The target is a Rieske domain-containing protein.

Target sequence: MSKLVKVVAHTKDLTPGKATAVEVEGHRIAVFNVDGTFYAIDDTCPHAGGPLSEGQVKDCKVTCPWHEADFDLKTGDVLSPPAFEGVKSYRVVIEGNDVKVELKSE

Starting nanobody (VHH), numbered sequentially along the chain: EVQLVESGGRLVRTGGSLRLSCAASGSTISSYNVGWFRQAPGKEREVVALILPVKDQIWHADFVKGRFTISRDNAKNTVYLQMNSLKPEDTAVYYCAAALPSGRGPYWGQGTQVTVSS

The effect of each substitution is inferred from how a structure prediction model rates the interface, so structures and outcomes alike are computed, not measured.

The first variant, Q57→Y + S102→T, underperforms the starting nanobody in silico. It replaces a flexible amide in CDR2 with an aromatic ring and adds a methyl branch to a serine in CDR3. The model cannot place either nanobody on the target reliably, so no contact explains the loss. The starting sequence remains the template, the best design so far and the one on which each new variant is built.

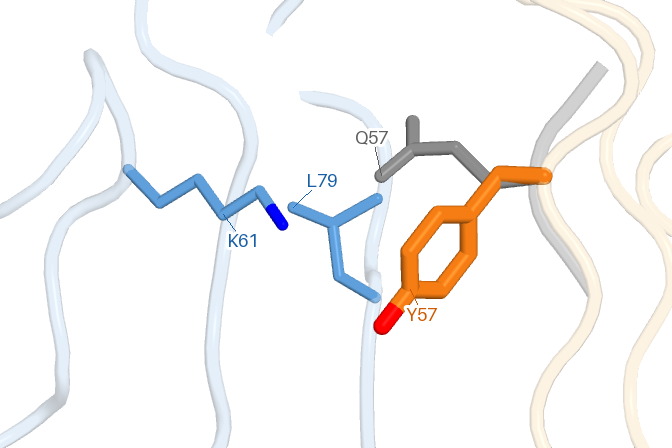
Q57→Y near target K61 and L79, with the old binder laid onto the new pose, the old side chain in gray, the new one in orange and target residues in blue. Throughout, dashed lines are the polar contacts of just the one model drawn; the text counts only contacts that most of the models share.

With G35→I + S102→G, the nanobody is less likely to bind, by the model. A bulky, branched side chain appears at the end of CDR1, while CDR3 loses a hydroxyl and gains backbone freedom. Crowding or a looser loop could be responsible, but the docking is too uncertain to tell, and neither substitution is kept.

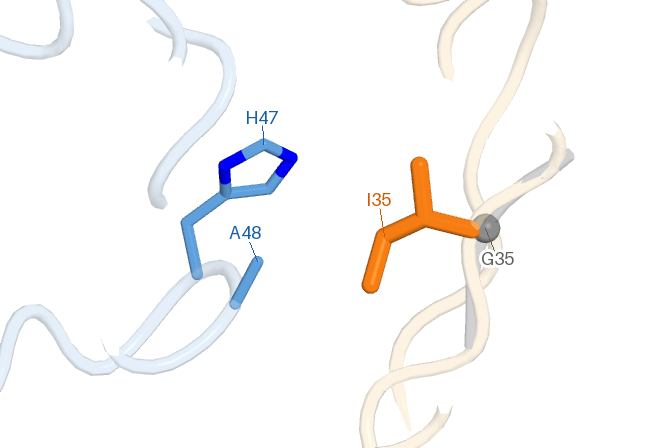
G35→I with target H47 and A48, the old binder superposed on the new pose.

L50→I + W59→R also underperforms the template in silico. Both positions belong to CDR2: the first keeps its size and hydrophobicity but branches closer to the backbone, and the second trades a broad aromatic face for a positive charge. Although the arginine is the larger chemical change, the pair cannot be separated, and there is no dependable complex to inspect.

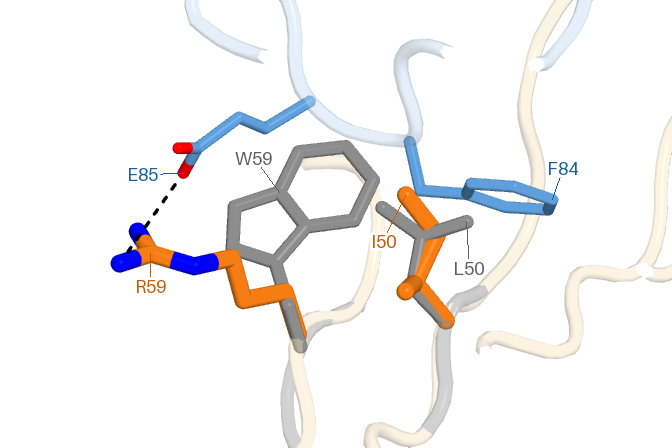
L50→I + W59→R beside target F84 and E85, with the old binder overlaid on the new pose.

V54→L + A99→V comes out about level with the template in silico. Each substitution enlarges a hydrophobic side chain, and this time the model settles on a pose that can be read. In CDR3, the binder's V99 rests against target F84, whereas L54 in CDR2 finds no consistent partner. Valine is a reasonable neighbor for a phenyl ring, but the pair brings no net gain, so the template stays as it is.

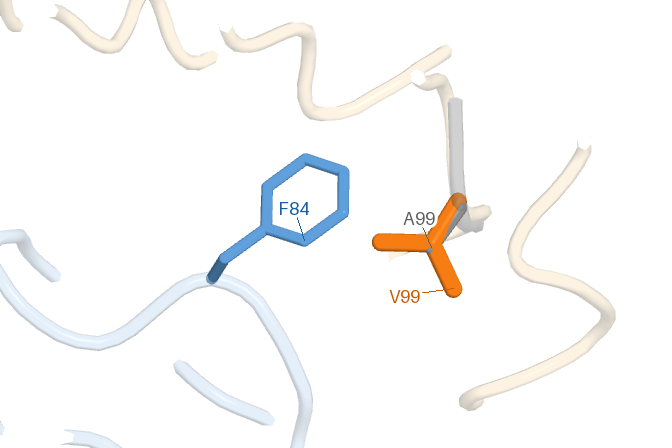
A99→V and target F84.

The model rates L50→W + S102→G as less likely to bind than the template. This puts the largest aromatic side chain into CDR2 and again removes the CDR3 serine, without producing a trustworthy pose. Both variants carrying S102→G have now lost ground, but each has a second substitution, so neither the glycine nor the tryptophan can be blamed alone.

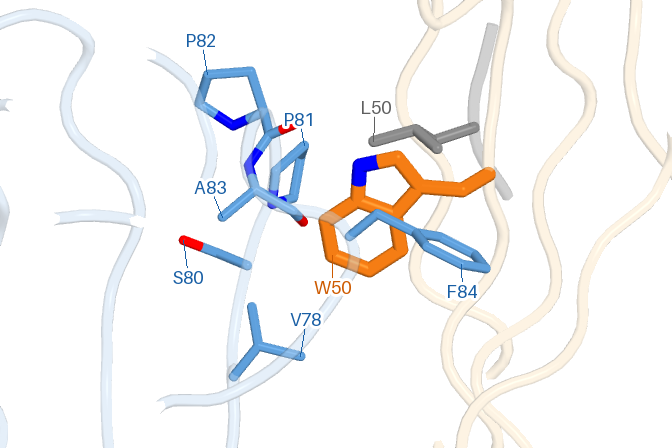
L50→W among target V78, S80, P81, P82, A83 and F84.

Next comes L50→D + Q57→S, which underperforms in silico. CDR2 exchanges a hydrophobic side chain for a carboxylate and a long polar one for a short one. Aspartate is costly to bury without a polar partner, which might matter here, though with both orientations unresolved that is only a guess.

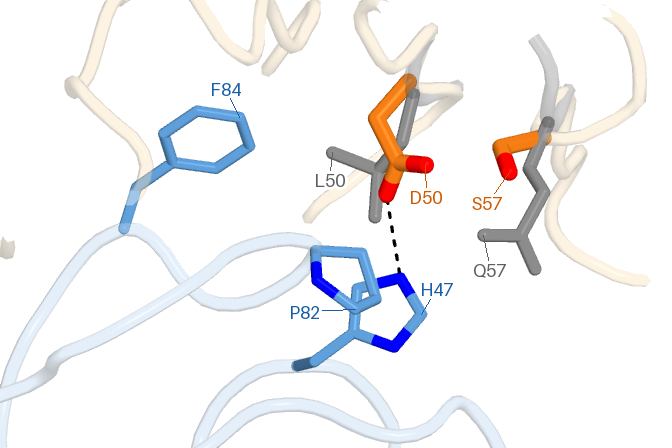
L50→D + Q57→S with target H47, P82 and F84, the old binder aligned to the new pose.

L52→H + A97→R leaves the nanobody less likely to bind, by the model. Histidine makes the CDR2 position more polar, and arginine puts a long, charged chain where the base of CDR3 had only a methyl group. Neither this variant nor the template docks convincingly, so the cause remains open.

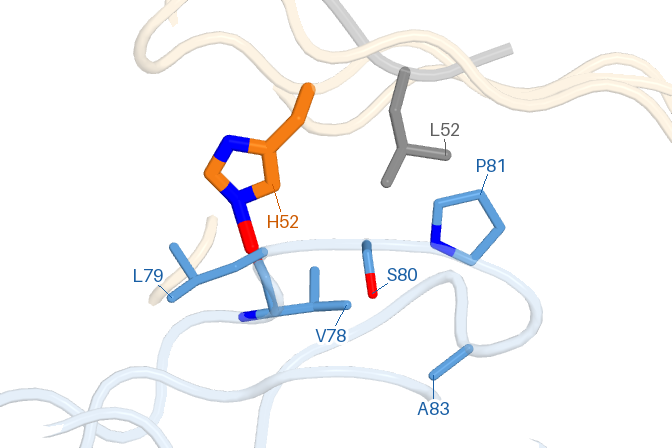
L52→H alongside target V78, L79, S80, P81 and A83.

On its own, A97→F underperforms the template in silico. Here the loss belongs to a single substitution, one that keeps the base of CDR3 hydrophobic while making it much larger. Together with the arginine variant, it suggests that there is little room at binder position 97, although no reliable contacts are available to confirm this.

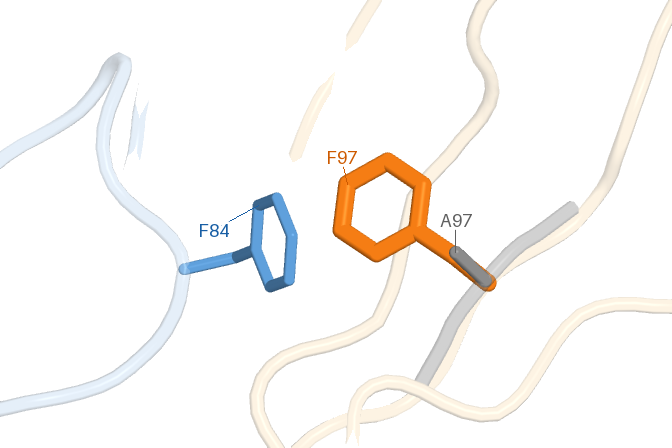
A97→F next to target F84, with the old binder superposed on the new pose.

The variant A97→L + P101→N is likewise predicted to be less likely to bind. Both substitutions lie in CDR3, where leucine adds bulk at the base and asparagine releases the backbone restraint of a proline. The binding geometry is still undefined. Every larger residue tried at position 97 has appeared in a poorer variant, which fits a preference for alanine.

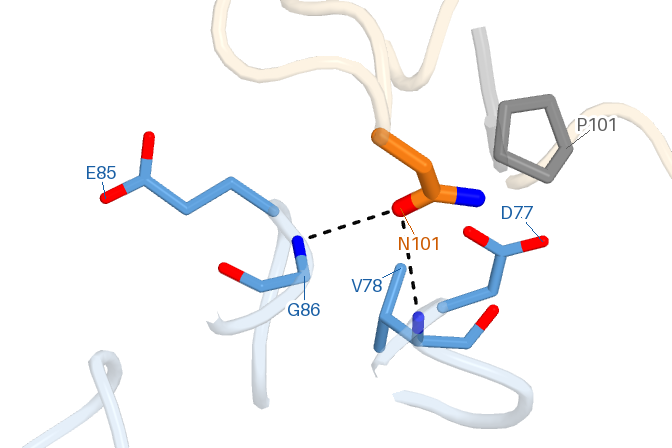
P101→N with target D77, V78, E85 and G86.

V54→M + P101→N makes little difference in silico. The same proline replacement is now paired with a longer, flexible hydrophobic residue in CDR2, and the model again finds no firm placement. Unless the methionine is compensating, P101→N costs little in this background, which points toward A97→L as the burden in the previous variant. The template is unchanged.

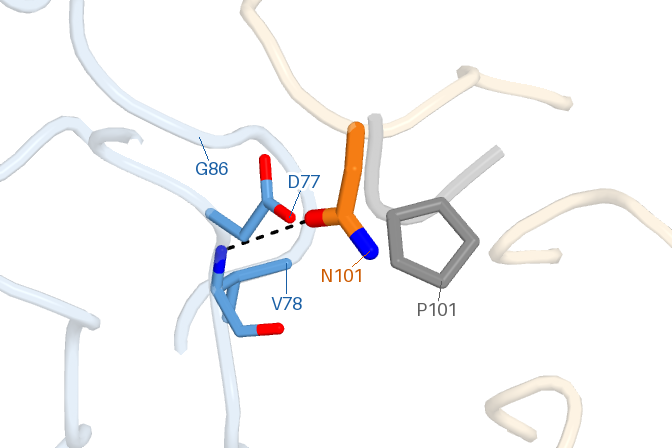
P101→N with target D77, V78 and G86.

Tested alone, Q57→Y underperforms in silico. The tyrosine is therefore enough to cause a loss without the S102→T that accompanied it earlier. This CDR2 position may suit a slender, flexible amide better than a rigid ring, but the poses are too doubtful to supply a structural reason.

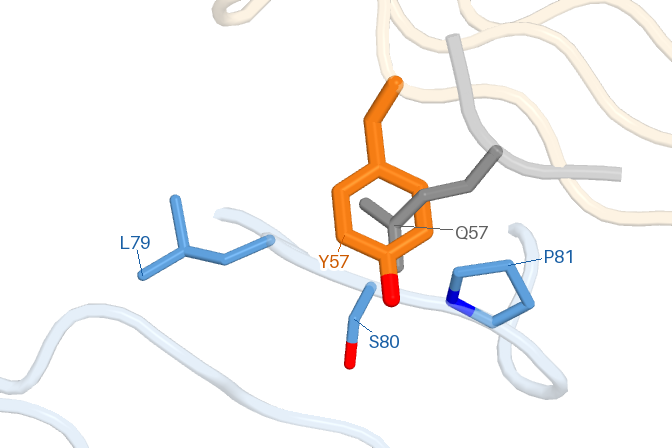
Q57→Y beside target L79, S80 and P81.

N33→D + A98→R is less likely to bind than the template, by the model. It introduces a negative charge into CDR1 with almost no change of shape, and a large positive side chain near the start of CDR3. Without a credible complex, contacts cannot say which is at fault. The starting sequence is still the template.

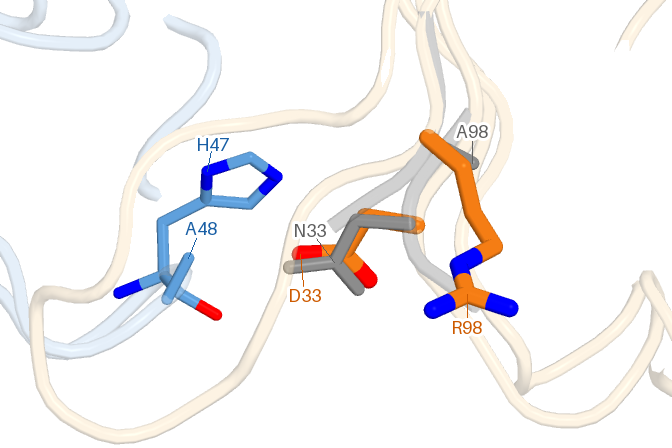
N33→D + A98→R with target H47 and A48, the old binder overlaid on the new pose.

The single substitution L50→F outperforms the template in silico by a wide margin. Where the leucine version had no settled orientation, F50 in CDR2 now lies against four consecutive residues of a target loop: P81, P82, A83 and F84. Proline rings pack well against aromatic faces, and the alanine and phenylalanine extend that nonpolar surface. A flat phenyl ring plausibly covers this patch better than leucine, isoleucine or aspartate can. Tryptophan may be too large, or may have been held back by the accompanying S102→G. This variant becomes the template.

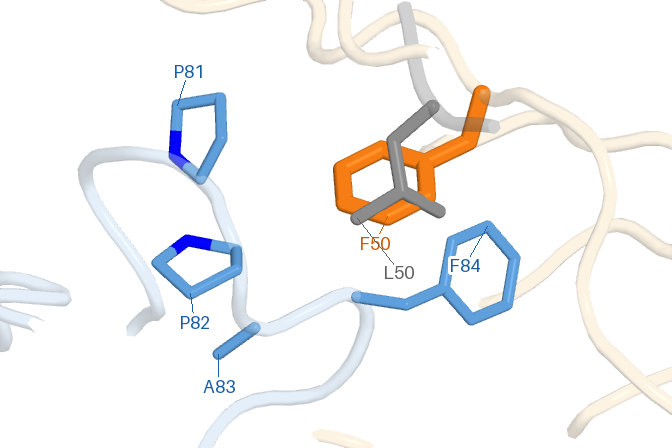
L50→F with target P81, P82, A83 and F84.

Built on that template, A99→V + G105→N is more likely to bind, by the model. The binder's A99 already contacts target F84, and valine keeps that contact while reaching target E85 as well. Position 105, further along CDR3, only grazes E85 as either glycine or asparagine. The rest of the loop also engages more closely: binder A97 meets target F84, binder S102 lies against target D77, and binder G103 forms a main-chain hydrogen bond with the backbone of target G86.

Valine has the more obvious structural role, but the two substitutions are not separated here, and A99→V brought no gain when paired with V54→L in the starting sequence. Its value may depend on having F50 in place. Both substitutions are carried forward.

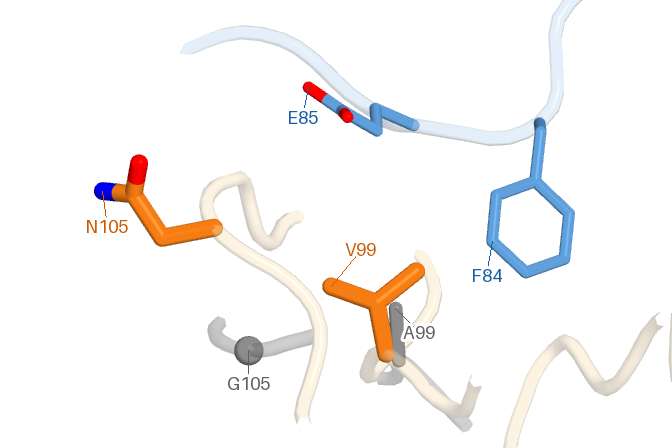
A99→V + G105→N near target F84 and E85.

Adding V34→Y + P53→V gives a variant that outperforms the template in silico. The substituted residues' own contacts do not explain why: position 34 in CDR1 only brushes target F84 before and after, and position 53 in CDR2 has no persistent contact in either form. The gains are elsewhere, with binder L52 now packing against target F84 and binder R104 against target E85. An indirect effect on loop shape seems likely, perhaps through altered internal packing or removal of the proline's constraint. The pair joins the template.

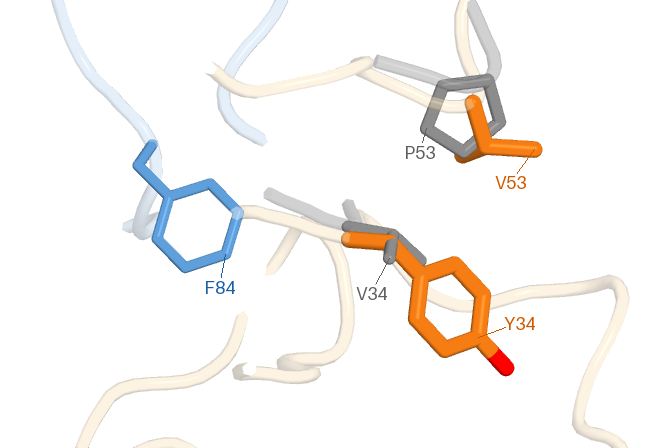
V34→Y + P53→V shown with target F84.

F50→L + N105→E makes the nanobody less likely to bind, by the model. Leucine still reaches target P82 and F84 but gives up P81 and A83. Glutamate at binder position 105 stays at the fringe of target E85, as asparagine did, though it now brings a like charge nearby. Elsewhere, binder L52 loses target V78, and binder S102 loses both its packing and its backbone hydrogen bond with target D77. Binder R104 picks up target V87 and K88, which does not make up the difference. Poorer coverage of the proline patch fits the earlier comparison of leucine with phenylalanine, but charge repulsion may contribute. Neither substitution is kept.

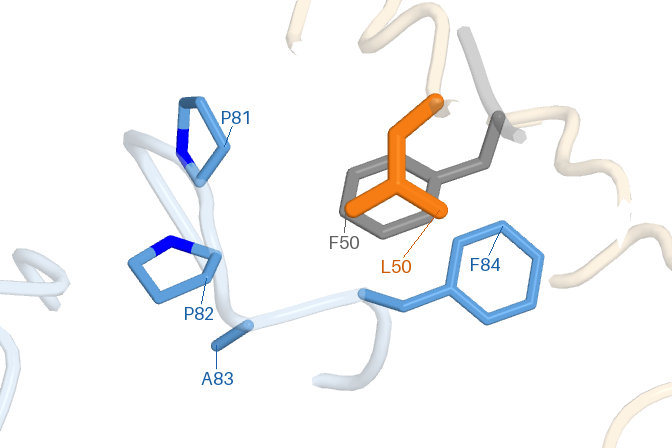
F50→L beside target P81, P82, A83 and F84.

With F50→G alone, the variant underperforms the template severely in silico. Removing the side chain leaves position 50 with no stable contact along the target's P81 to F84 stretch. The disturbance reaches CDR3, where S102 again loses its hydrogen bond and packing with target D77, and R104 shifts its packing from target E85 to V87 and K88. That one CDR2 substitution changes these other contacts suggests that the ring helps set the orientation of the whole nanobody. The template keeps F50.

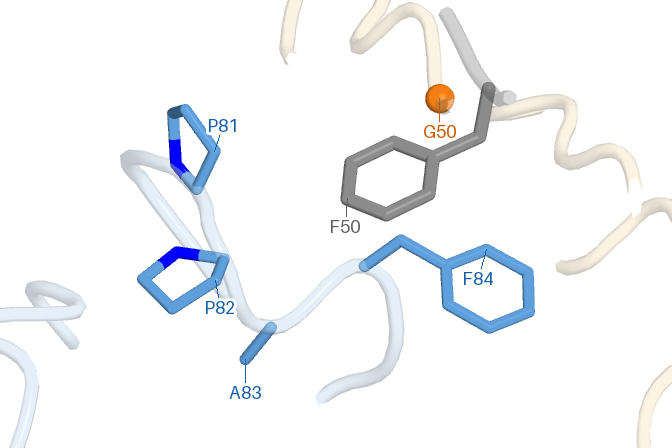
F50→G beside target P81, P82, A83 and F84.

The best design overall carries V34→Y + L50→F + P53→V + A99→V + G105→N. It far outperforms the starting nanobody in silico, and its interface is predicted with confidence.

Final sequence: EVQLVESGGRLVRTGGSLRLSCAASGSTISSYNYGWFRQAPGKEREVVAFILVVKDQIWHADFVKGRFTISRDNAKNTVYLQMNSLKPEDTAVYYCAAVLPSGRNPYWGQGTQVTVSS

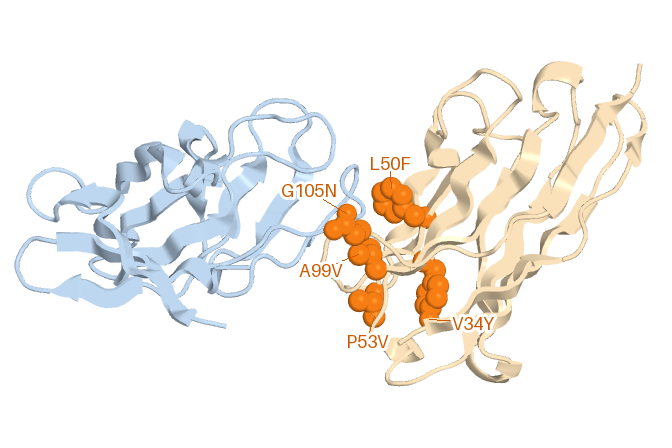
The whole final complex, with the target in pale blue, the binder in pale orange and the side chains that differ from the start as orange spheres.

What the predictions favor against this target is a binder that covers the nonpolar loop from P81 to F84 and pairs with the backbone on either side. The clearest preference is phenylalanine at binder position 50, which spans all four residues. Around it, binder W59 covers the two target prolines, L52 contacts target V78, S80, P81 and F84, and V54 meets target L79. Binder Q57 hydrogen bonds to the backbone of L79 and lies against P81. The target's F84 is further surrounded by the binder's framework F37, the small hydrophobic A97 and V99, and N33, which also hydrogen bonds to its backbone.

CDR3 supplies most of the polar contacts. Its P101 pairs backbone to backbone with target V78 and G86, G103 does the same with G86, and the S102 backbone bonds to target D77. Binder R104 forms a salt bridge with target E85 and touches target P46, while binder P106 also rests against E85. These roles are read from the final model, and most are not tested individually. Binder Y34 and V53 are favored as a pair, apparently for support, and N105 comes in with V99 without a clear role of its own.

The predictions argue against shrinking binder position 50 to leucine or glycine, enlarging A97, or replacing Q57 with tyrosine. More tentatively, since the evidence comes from paired substitutions, they also disfavor replacing S102 or placing charges at binder positions 33, 50 and 59, which face the target's prolines and F84.